# Mapping a nanobody interface on a UPF0147 family protein

The target is a UPF0147 family protein from Candidatus Naiadarchaeales, possibly one domain of it; its sequence is MAAKIKVNLINPKVNEIINSLSELIYDQNATQIIRNGALKITNALSNGNGSIEKRKNIALQVLEEMVSDNNLDMRTRTILFSTITLVESLSAE
The binder is a nanobody of 113 residues, numbered straight along the chain, and the starting design reads DVQLQASGGGSVQAGGSLRLSCVASQNIFIGYLGGWYRQVPGSQRERVALIGSGDTAYAGSVEGRFTISRDNAKNSIYLQMNNLKPEDSAVYYCRARRSGDYWGQGTQVTVSS

Co-folded model of the target and the binder:
């Protein structure tokens, strides 16, 4: 896993989000779909092009796709919904 | 062939409350991601609130003031909006999503100072 993805010194809230998603990445029960989604969100927020608003919207699109899968276990679903709230709170400032 | 009917909008003074309802023509909110979105003319549609099986998420601008809920027996989701502000004025759309993606027709909310 790339250490570059976990370090975003510009926005501490982004680091909090990435840390929450890393729980899913390293969870023995997480599916590959969940791991891939978490990595895509992490990349959008850390390494994406464009404004924070654009990158936030990309992350939210991926999160909405992930939570629309009714086969998620309860813990994963709760983490993803909490993550949506955190990403929604991101601002340009 | 699935239709969502949104209602409950209206005009209200700042600080007031409204409750939006979205009724589906079929029992689809079980197993679907439900949501409310809003749009001001000239802007992109904004996510307001989402509801899954037992989890919810909110836009930061409405957290603590709005509550999304589901009543599967009535094929409905709701949005309770408290402490309304003029910037909450918009057309509010409900949505149900899983393999299909269904939208309601919208209901206007107008909050005046």
């Amino acid at each position: 896993m790339a250490a570059k993805i976990k370090v975003n010194l510009i926005n501490p809230k982004v680091n909090e989000i990435i840390n929450s998603l890393s729980e899913l990445i390293y969870d023995q029960n997480a599916t590959q779909i969940i791991r891939n989604g978490a990595l895509k969100i992490t990349n959008a927020l850390s390494n994406g092009n464009g404004s924070i608003e654009k990158r936030k919207n990309i992350a939210l699109q991926v999160l909405e796709e992930m939570v629309s899968d009714n086969n998620l276990d309860m813990r994963t679903r709760t983490i993803l919904f909490s993550t949506i709230t955190l990403v929604e709170s991101l601002s340009a400032e | 062939d699935v239709q969502l009917q949104a209602s409950g909008g209206g005009s209200v003074q700042a600080g007031g409350s409204l409750r939006l309802s979205c009724v589906a023509s079929q029992n689809i909110f079980i197993g679907y991601l439900g949501g409310w979105y809003r749009q001001v003319p000239g802007s992109q549609r904004e996510r307001v609130a989402l509801i899954g099986s037992g989890d919810t998420a909110y836009a930061g601008s409405v957290e603590g003031r709005f509550t999304i809920s589901r009543d599967n027996a009535k094929n409905s989701i709701y949005l309770q909006m408290n402490n309304l502000k003029p910037e909450d004025s918009a057309v509010y759309y409900c949505r149900a999503r899983r393999s299909g993606d269904y939208w309601g027709q919208g209901t206007q909310v107008t909050v005046s100072s």

The structures and outcomes below are all computed, not measured: they are likely, but unverified, predictions from a structural model.

## The site and the starting contacts

The site on the target is mostly helical. Target residues L60, V67, F81 and I84 give it a greasy character, while E64, E65 and E88 make it acidic. R77 adds a positive charge, S68, T78 and T85 are small and polar, and N70 sits in a loop.

The starting nanobody meets this surface with three arginines: R47 in the framework and R95 and R97 in CDR3, all forming salt bridges with target glutamates. Framework Y37 hydrogen-bonds to target E64. L33 in CDR1 and L50 and A57 in CDR2 supply nonpolar contact, and D55 in CDR2 lies against target R77 and F81 and hydrogen-bonds to T78. This design is the first baseline.

## CDR2 and the CDR1 leucine

The first variant is G52I + S53Q, two neighbouring changes in CDR2. In the baseline, G52 only grazes target F81 and S53 only grazes R77. The pair is predicted to be neutral, and the baseline stands. The model does not settle on a placement for the new side chains, so their contacts cannot be read. Since the old residues touched little, there was little to lose.

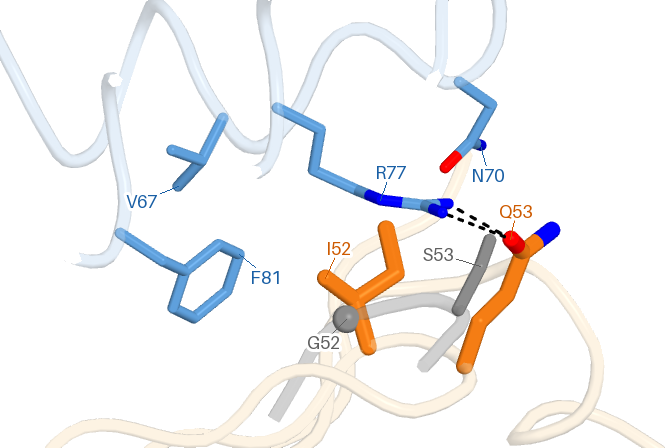
G52I + S53Q in CDR2, with the old side chains in gray, the new ones in orange and target residues V67, N70, R77 and F81 in blue. Only one of the repeated predictions is pictured each time, with dashes for its possible hydrogen bonds; the text counts only contacts that most of the models share.

The next variant is D55W. D55 rests on target R77 and F81 and hydrogen-bonds to T78. The change is predicted to be deleterious, so D55 stays. No reliable pose is available for W55; one possible reason is that so large a side chain is hard to fit where a small one sat.

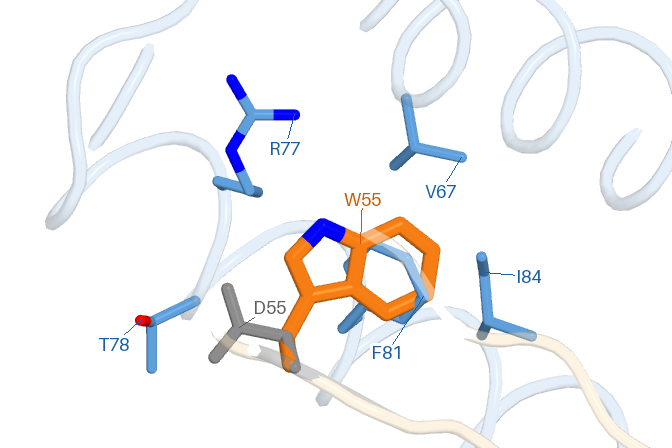
D55W laid onto the earlier design's pose, with target residues V67, R77, T78, F81 and I84.

L33E + A57Y alters CDR1 and CDR2 together. L33 nestles against target E64, V67, S68 and F81, and A57 against F81 and I84. Computed binding goes down, and both changes are dropped. The new contacts are uncertain, and the pair cannot be split into separate effects. Still, a negative charge at 33 would plausibly suit neither the greasy V67 and F81 nor the acidic E64.

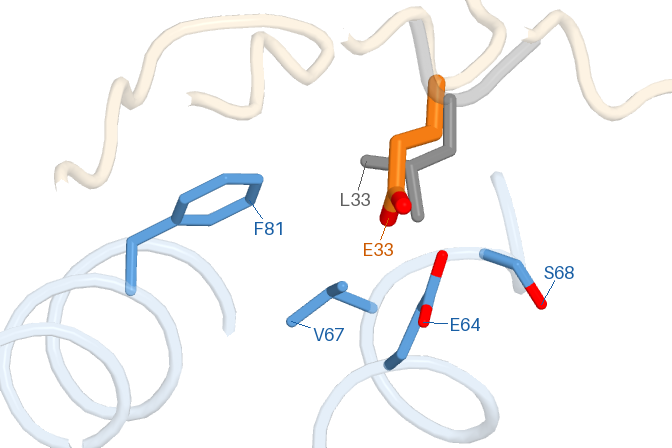
L33E laid onto the earlier design's pose, with target residues E64, V67, S68 and F81.

Y58F removes only a hydroxyl group from a CDR2 tyrosine that lightly brushes target T85 and E88. It is predicted to be harmless but no improvement, and Y58 is kept. F58 brushes the same two residues, which suggests that the hydroxyl contributes little here.

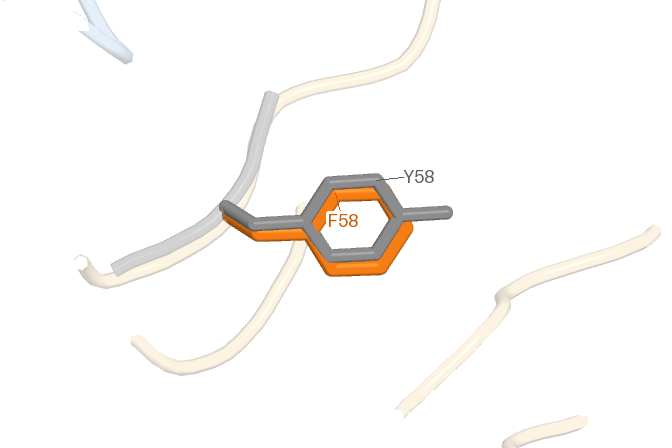
Y58F in CDR2, where no target residue is close enough to be drawn.

## CDR3 beside the acidic patch

R98G replaces a long, charged CDR3 side chain with none at all. In the baseline, R98 does no more than skim target S68. The change is predicted to be beneficial, and G98 joins the baseline. G98 still skims S68; elsewhere, binder R47 now also lies against target E64, while R97 loses its salt bridge with E65. These mixed shifts do not fully explain the gain, though shedding a bulky side chain that made little contact may help.

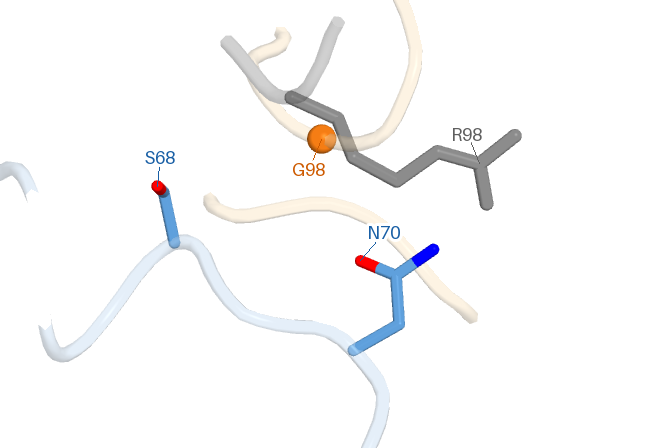
R98G in CDR3, with target residues S68 and N70.

L33W + D55Q returns to two positions already probed. In the new baseline, L33 sits against target V67 and S68, and D55 against R77 and F81. The pair is predicted to be harmful and is not kept. Neither new side chain has a dependable placement, and the variant alone cannot say which change does the damage.

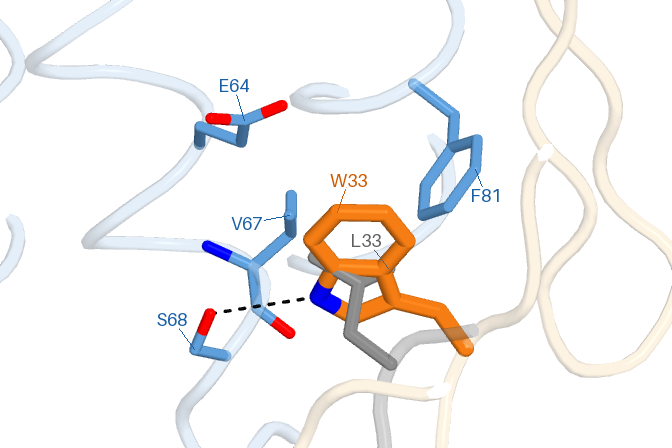
L33W in CDR1, with target residues E64, V67, S68 and F81.

R97F swaps a positive charge in CDR3 for an aromatic ring. R97 forms a salt bridge with target E64 and leans on S68. Computed binding drops sharply, a large loss, and R97 remains. The pose of F97 is unclear, but the likely reason is simple: phenylalanine cannot pair with the acidic residues E64 and E65.

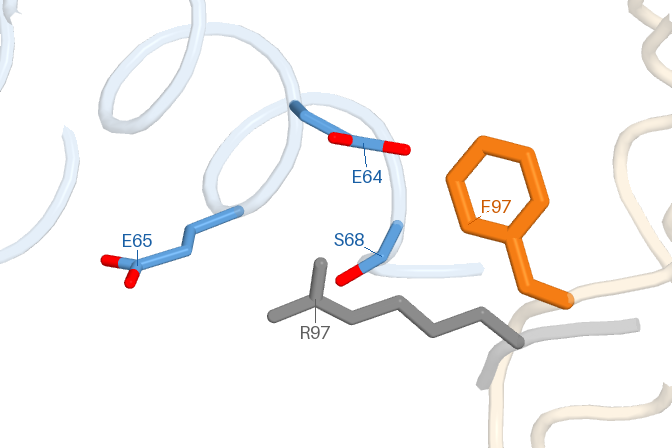
R97F in CDR3, with target residues E64, E65 and S68.

## CDR2 again, with glycine at 98

Y58F is tried a second time, now alongside G98. Y58 makes only a glancing contact with target E88. Again the predicted effect is neutral, and the tyrosine stays. F58 keeps the same glancing contact, in line with a hydroxyl that matters little in either setting.

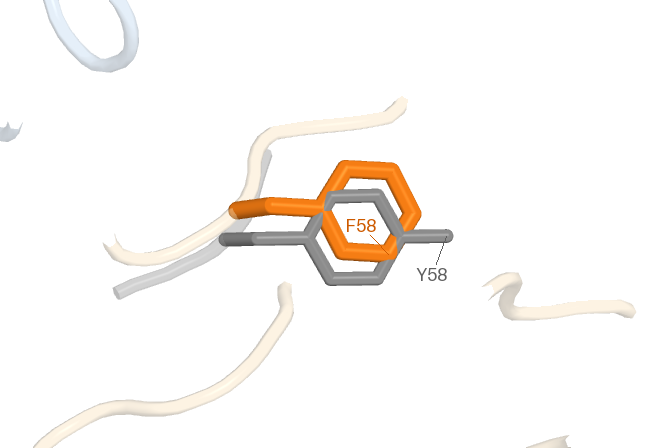
Y58F with G98 in the baseline, where no target residue is close enough to be drawn.

G52Y puts a large aromatic side chain where CDR2 had a glycine that just grazed target F81. Computed binding goes up, and Y52 is carried forward. Y52 lies against target R77 and F81, while the backbone hydrogen bond from binder G31 to target N70 disappears. The new aromatic and nonpolar contact probably outweighs that loss.

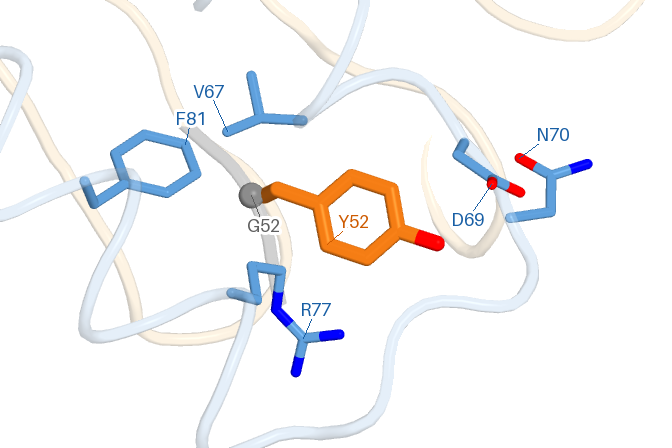
G52Y in CDR2, with target residues V67, D69, N70, R77 and F81.

D55N + R97K joins a CDR2 change to a CDR3 change. D55 forms a salt bridge with target R77, hydrogen-bonds to T78 and rests on T78 and F81. R97 pairs with E64 and touches E65 and S68. The two together are predicted to be helpful, and both enter the baseline. N55 now touches only F81, whereas K97 forms a salt bridge with E65 and stays against S68. Position 97 thus keeps its positive charge, but the contacts do not show why giving up the D55 salt bridge costs nothing overall, and the credit cannot be divided.

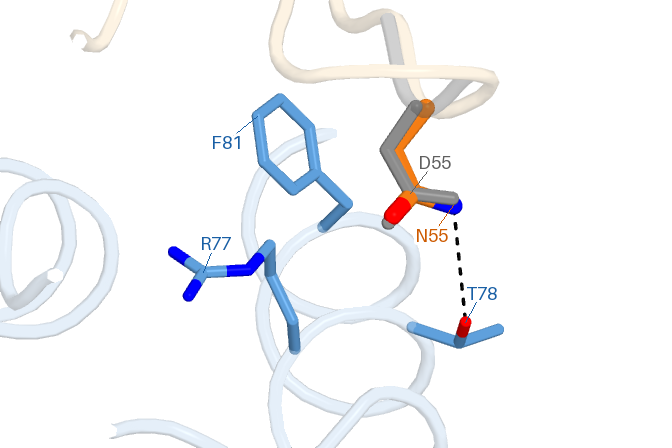
D55N in CDR2, with target residues R77, T78 and F81.

N55F tests an aromatic ring at the same CDR2 position, where N55 rests on target F81. The predicted effect is neutral, so N55 is kept. F55 reaches more of the target, lying against M74, R77, T78 and F81, but binder L50 loses its contact with F81. The gain and the loss may roughly cancel.

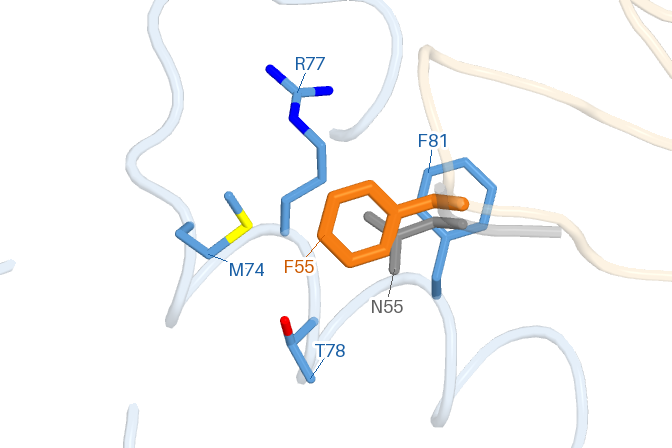
N55F in CDR2, with target residues M74, R77, T78 and F81.

## CDR1, the CDR2 turn and position 98

L33W is now tested alone. L33 sits against target V67, S68 and F81. The change is predicted to be strongly deleterious, and the leucine stays. No trustworthy pose shows where W33 goes. Tryptophan is also nonpolar, so its extra size is the likelier problem: the space that holds leucine may not admit it.

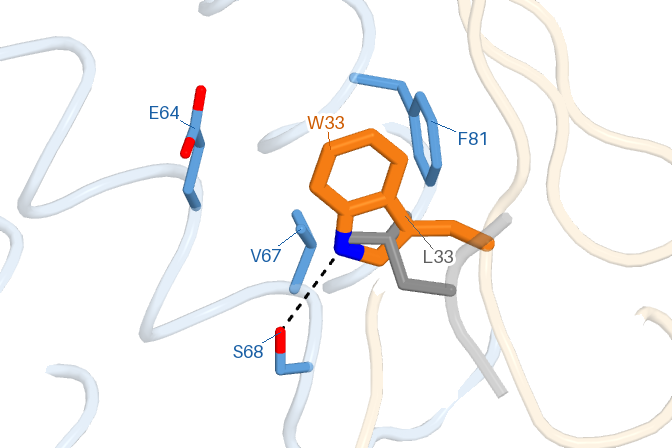
L33W as a single change, with target residues E64, V67, S68 and F81.

Y32N + G54P changes one residue in CDR1 and one in CDR2, neither of which has a steady contact with the target. Computed binding goes up, and both changes are adopted. N32 hydrogen-bonds to target N70, a polar match that may account for some of the gain. P54 still has no steady contact; proline stiffens a backbone, but whether that helps here is unknown, as the two changes are not separated.

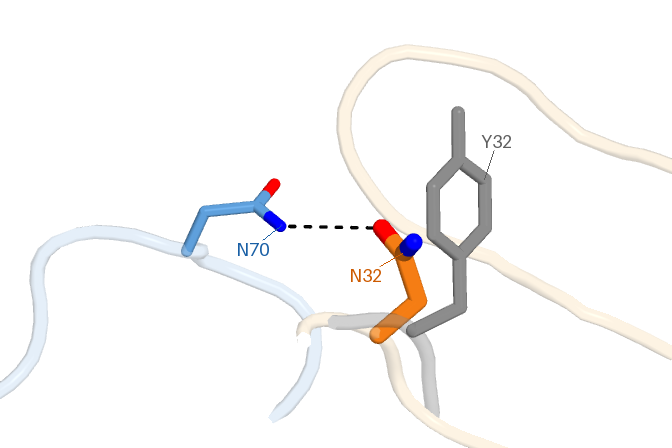
Y32N in CDR1, with target residue N70.

G98I places a branched, nonpolar side chain at the CDR3 position now held by glycine, which brushes target S68 and N70. The change is predicted to be harmful, and G98 is retained. I98 finds no steady contact. Y52 gains a hydrogen bond to N70, but L33 loses its contact with F81. Added bulk at 98 probably disturbs the fit around it.

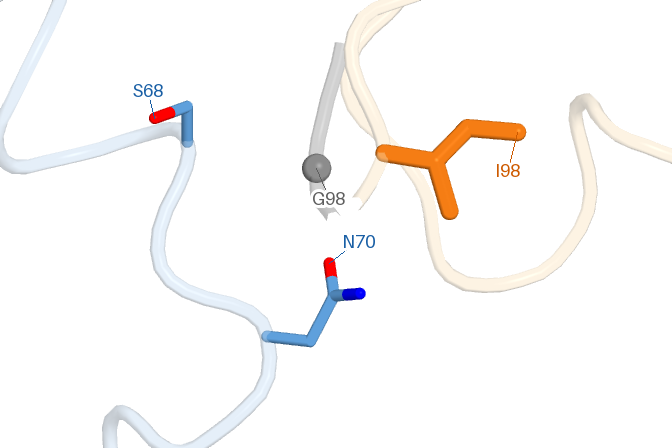
G98I in CDR3, with target residues S68 and N70.

N55L + T56I makes two adjacent CDR2 residues nonpolar. N55 rests on target F81, and T56 lightly touches F81 and T85. The outcome is predicted to be neutral, leaving the baseline as it was. L55 spreads over M74, R77, T78 and F81, while I56 keeps the light touch of T56. As with F55, wider contact at 55 brings no computed advantage, and the contacts do not say why.

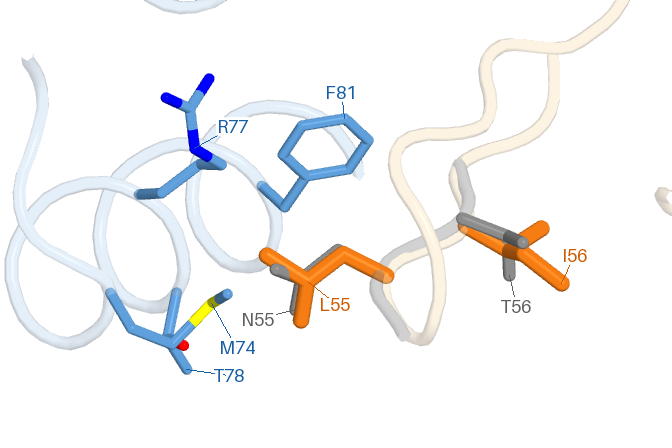
N55L + T56I in CDR2, with target residues M74, R77, T78 and F81.

## The core contacts and the loop edge

L50S + R95L alters a nonpolar contact and a charged one at once. L50, in CDR2, sits against target F81; R95, in CDR3, forms a salt bridge with E64. The predicted loss is large, and both original residues stay. The new poses are not reliable. Serine offers less nonpolar surface to F81 and leucine cannot pair with E64, so either change could be costly, but their shares are unknown.

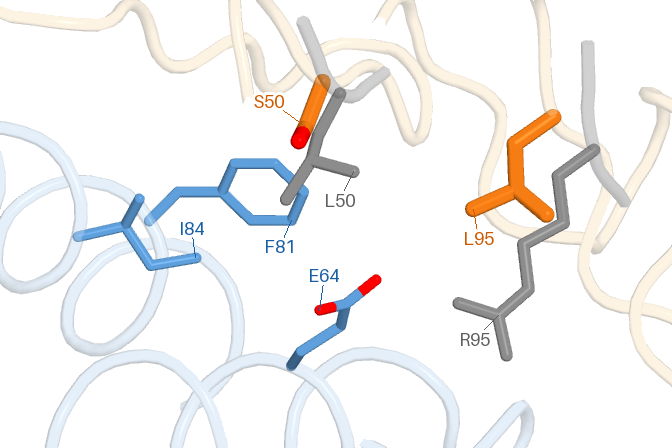
L50S + R95L, with target residues E64, F81 and I84.

L33D puts a short acidic side chain at the CDR1 position where leucine meets target V67, S68 and F81. It is predicted to be far worse than the baseline, and L33 is kept. The placement of D33 is unresolved, but a charged group is a poor match for V67 and F81, and E64 nearby would tend to repel it.

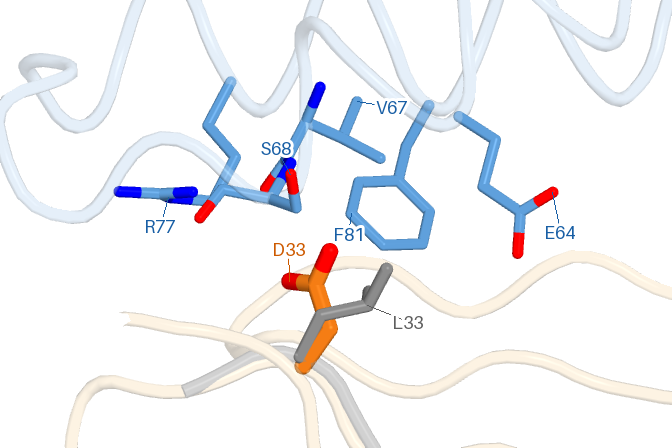
L33D laid onto the earlier design's pose, with target residues E64, V67, S68, R77 and F81.

G31E + N55R adds a negative charge in CDR1 and a positive one in CDR2. The backbone of G31 hydrogen-bonds to target N70, and N55 rests on F81. Computed binding goes down, so neither change is kept. E31 preserves the backbone hydrogen bond. R55 gains many contacts, touching R77, T78 and F81 and hydrogen-bonding to T78 and the backbone of M74, yet K97 loses its salt bridge with E65. Like charges at binder R55 and target R77 may also count against the variant, though the two changes are not separated.

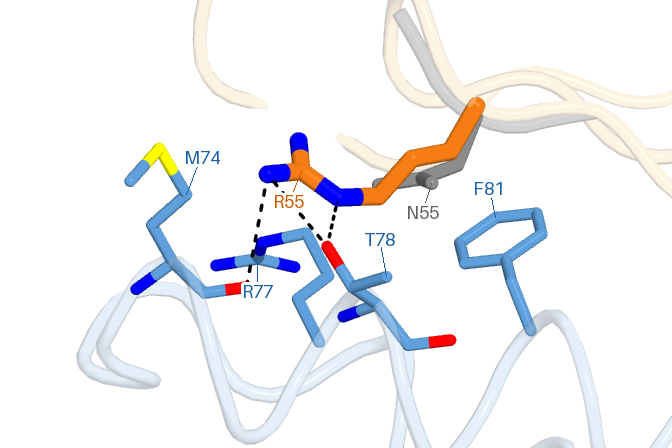
N55R in CDR2, with target residues M74, R77, T78 and F81.

G31Q gives the same CDR1 position an uncharged polar side chain in place of the glycine whose backbone hydrogen-bonds to target N70. It is predicted to be neutral, and G31 stays. Q31 merely brushes N70, while N55 gains a hydrogen bond to T78; one polar contact may make up for the other.

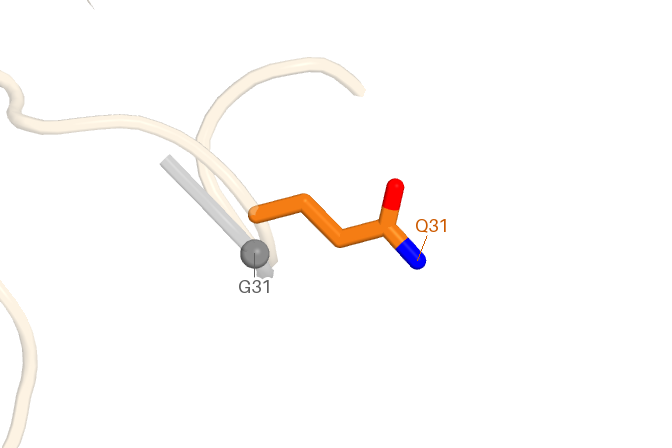
G31Q in CDR1, where no target residue is close enough to be drawn.

## The best design and what this target wants

The best design carries Y32N, G52Y, G54P, D55N, R97K and R98G, and is predicted to bind far better than the start. Its sequence is DVQLQASGGGSVQAGGSLRLSCVASQNIFIGNLGGWYRQVPGSQRERVALIYSPNTAYAGSVEGRFTISRDNAKNSIYLQMNNLKPEDSAVYYCRAKGSGDYWGQGTQVTVSS

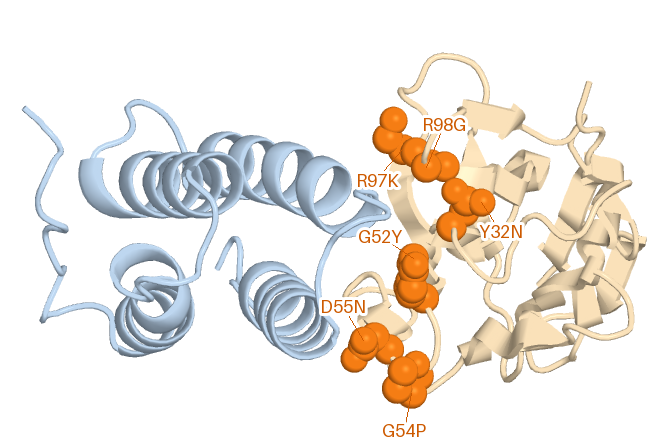
The whole final complex, with the target in pale blue, the binder in pale orange and the side chains that differ from the start as orange spheres.

The predictions favor a binder that matches a greasy strip flanked by acids. At position 33, they favor leucine, set against target V67, S68 and F81. Tryptophan and aspartate each do great damage there alone, and glutamate fares badly in a pair, so both extra bulk and negative charge are best avoided.

Position 97 needs a positive charge facing target E64 and E65: arginine and lysine both serve, while phenylalanine is very costly. R95, paired with E64, and L50, against F81, also look important, but they were only changed together, so their separate weights remain open. R47 and Y37, which both contact E64, were never tested.

At position 52, tyrosine is favored for its contact with R77 and F81. Position 98 favors glycine; arginine and isoleucine both score as worse choices. Position 55 is more forgiving: asparagine sits in the best design, phenylalanine does equally well, and so does leucine when paired with T56I. Tryptophan is predicted to hurt, at least in the starting design, and arginine is doubtful because it was tried only with G31E. More contact at this position does not by itself mean better predicted binding.

Near target N70, asparagine at 32 offers a hydrogen bond, though its benefit is shared with G54P. Glutamine is tolerated at 31, and phenylalanine at 58, with no predicted gain from either. Overall, the predictions favor keeping the leucine and the positive charges, adding an aromatic ring beside F81, and leaving position 98 small.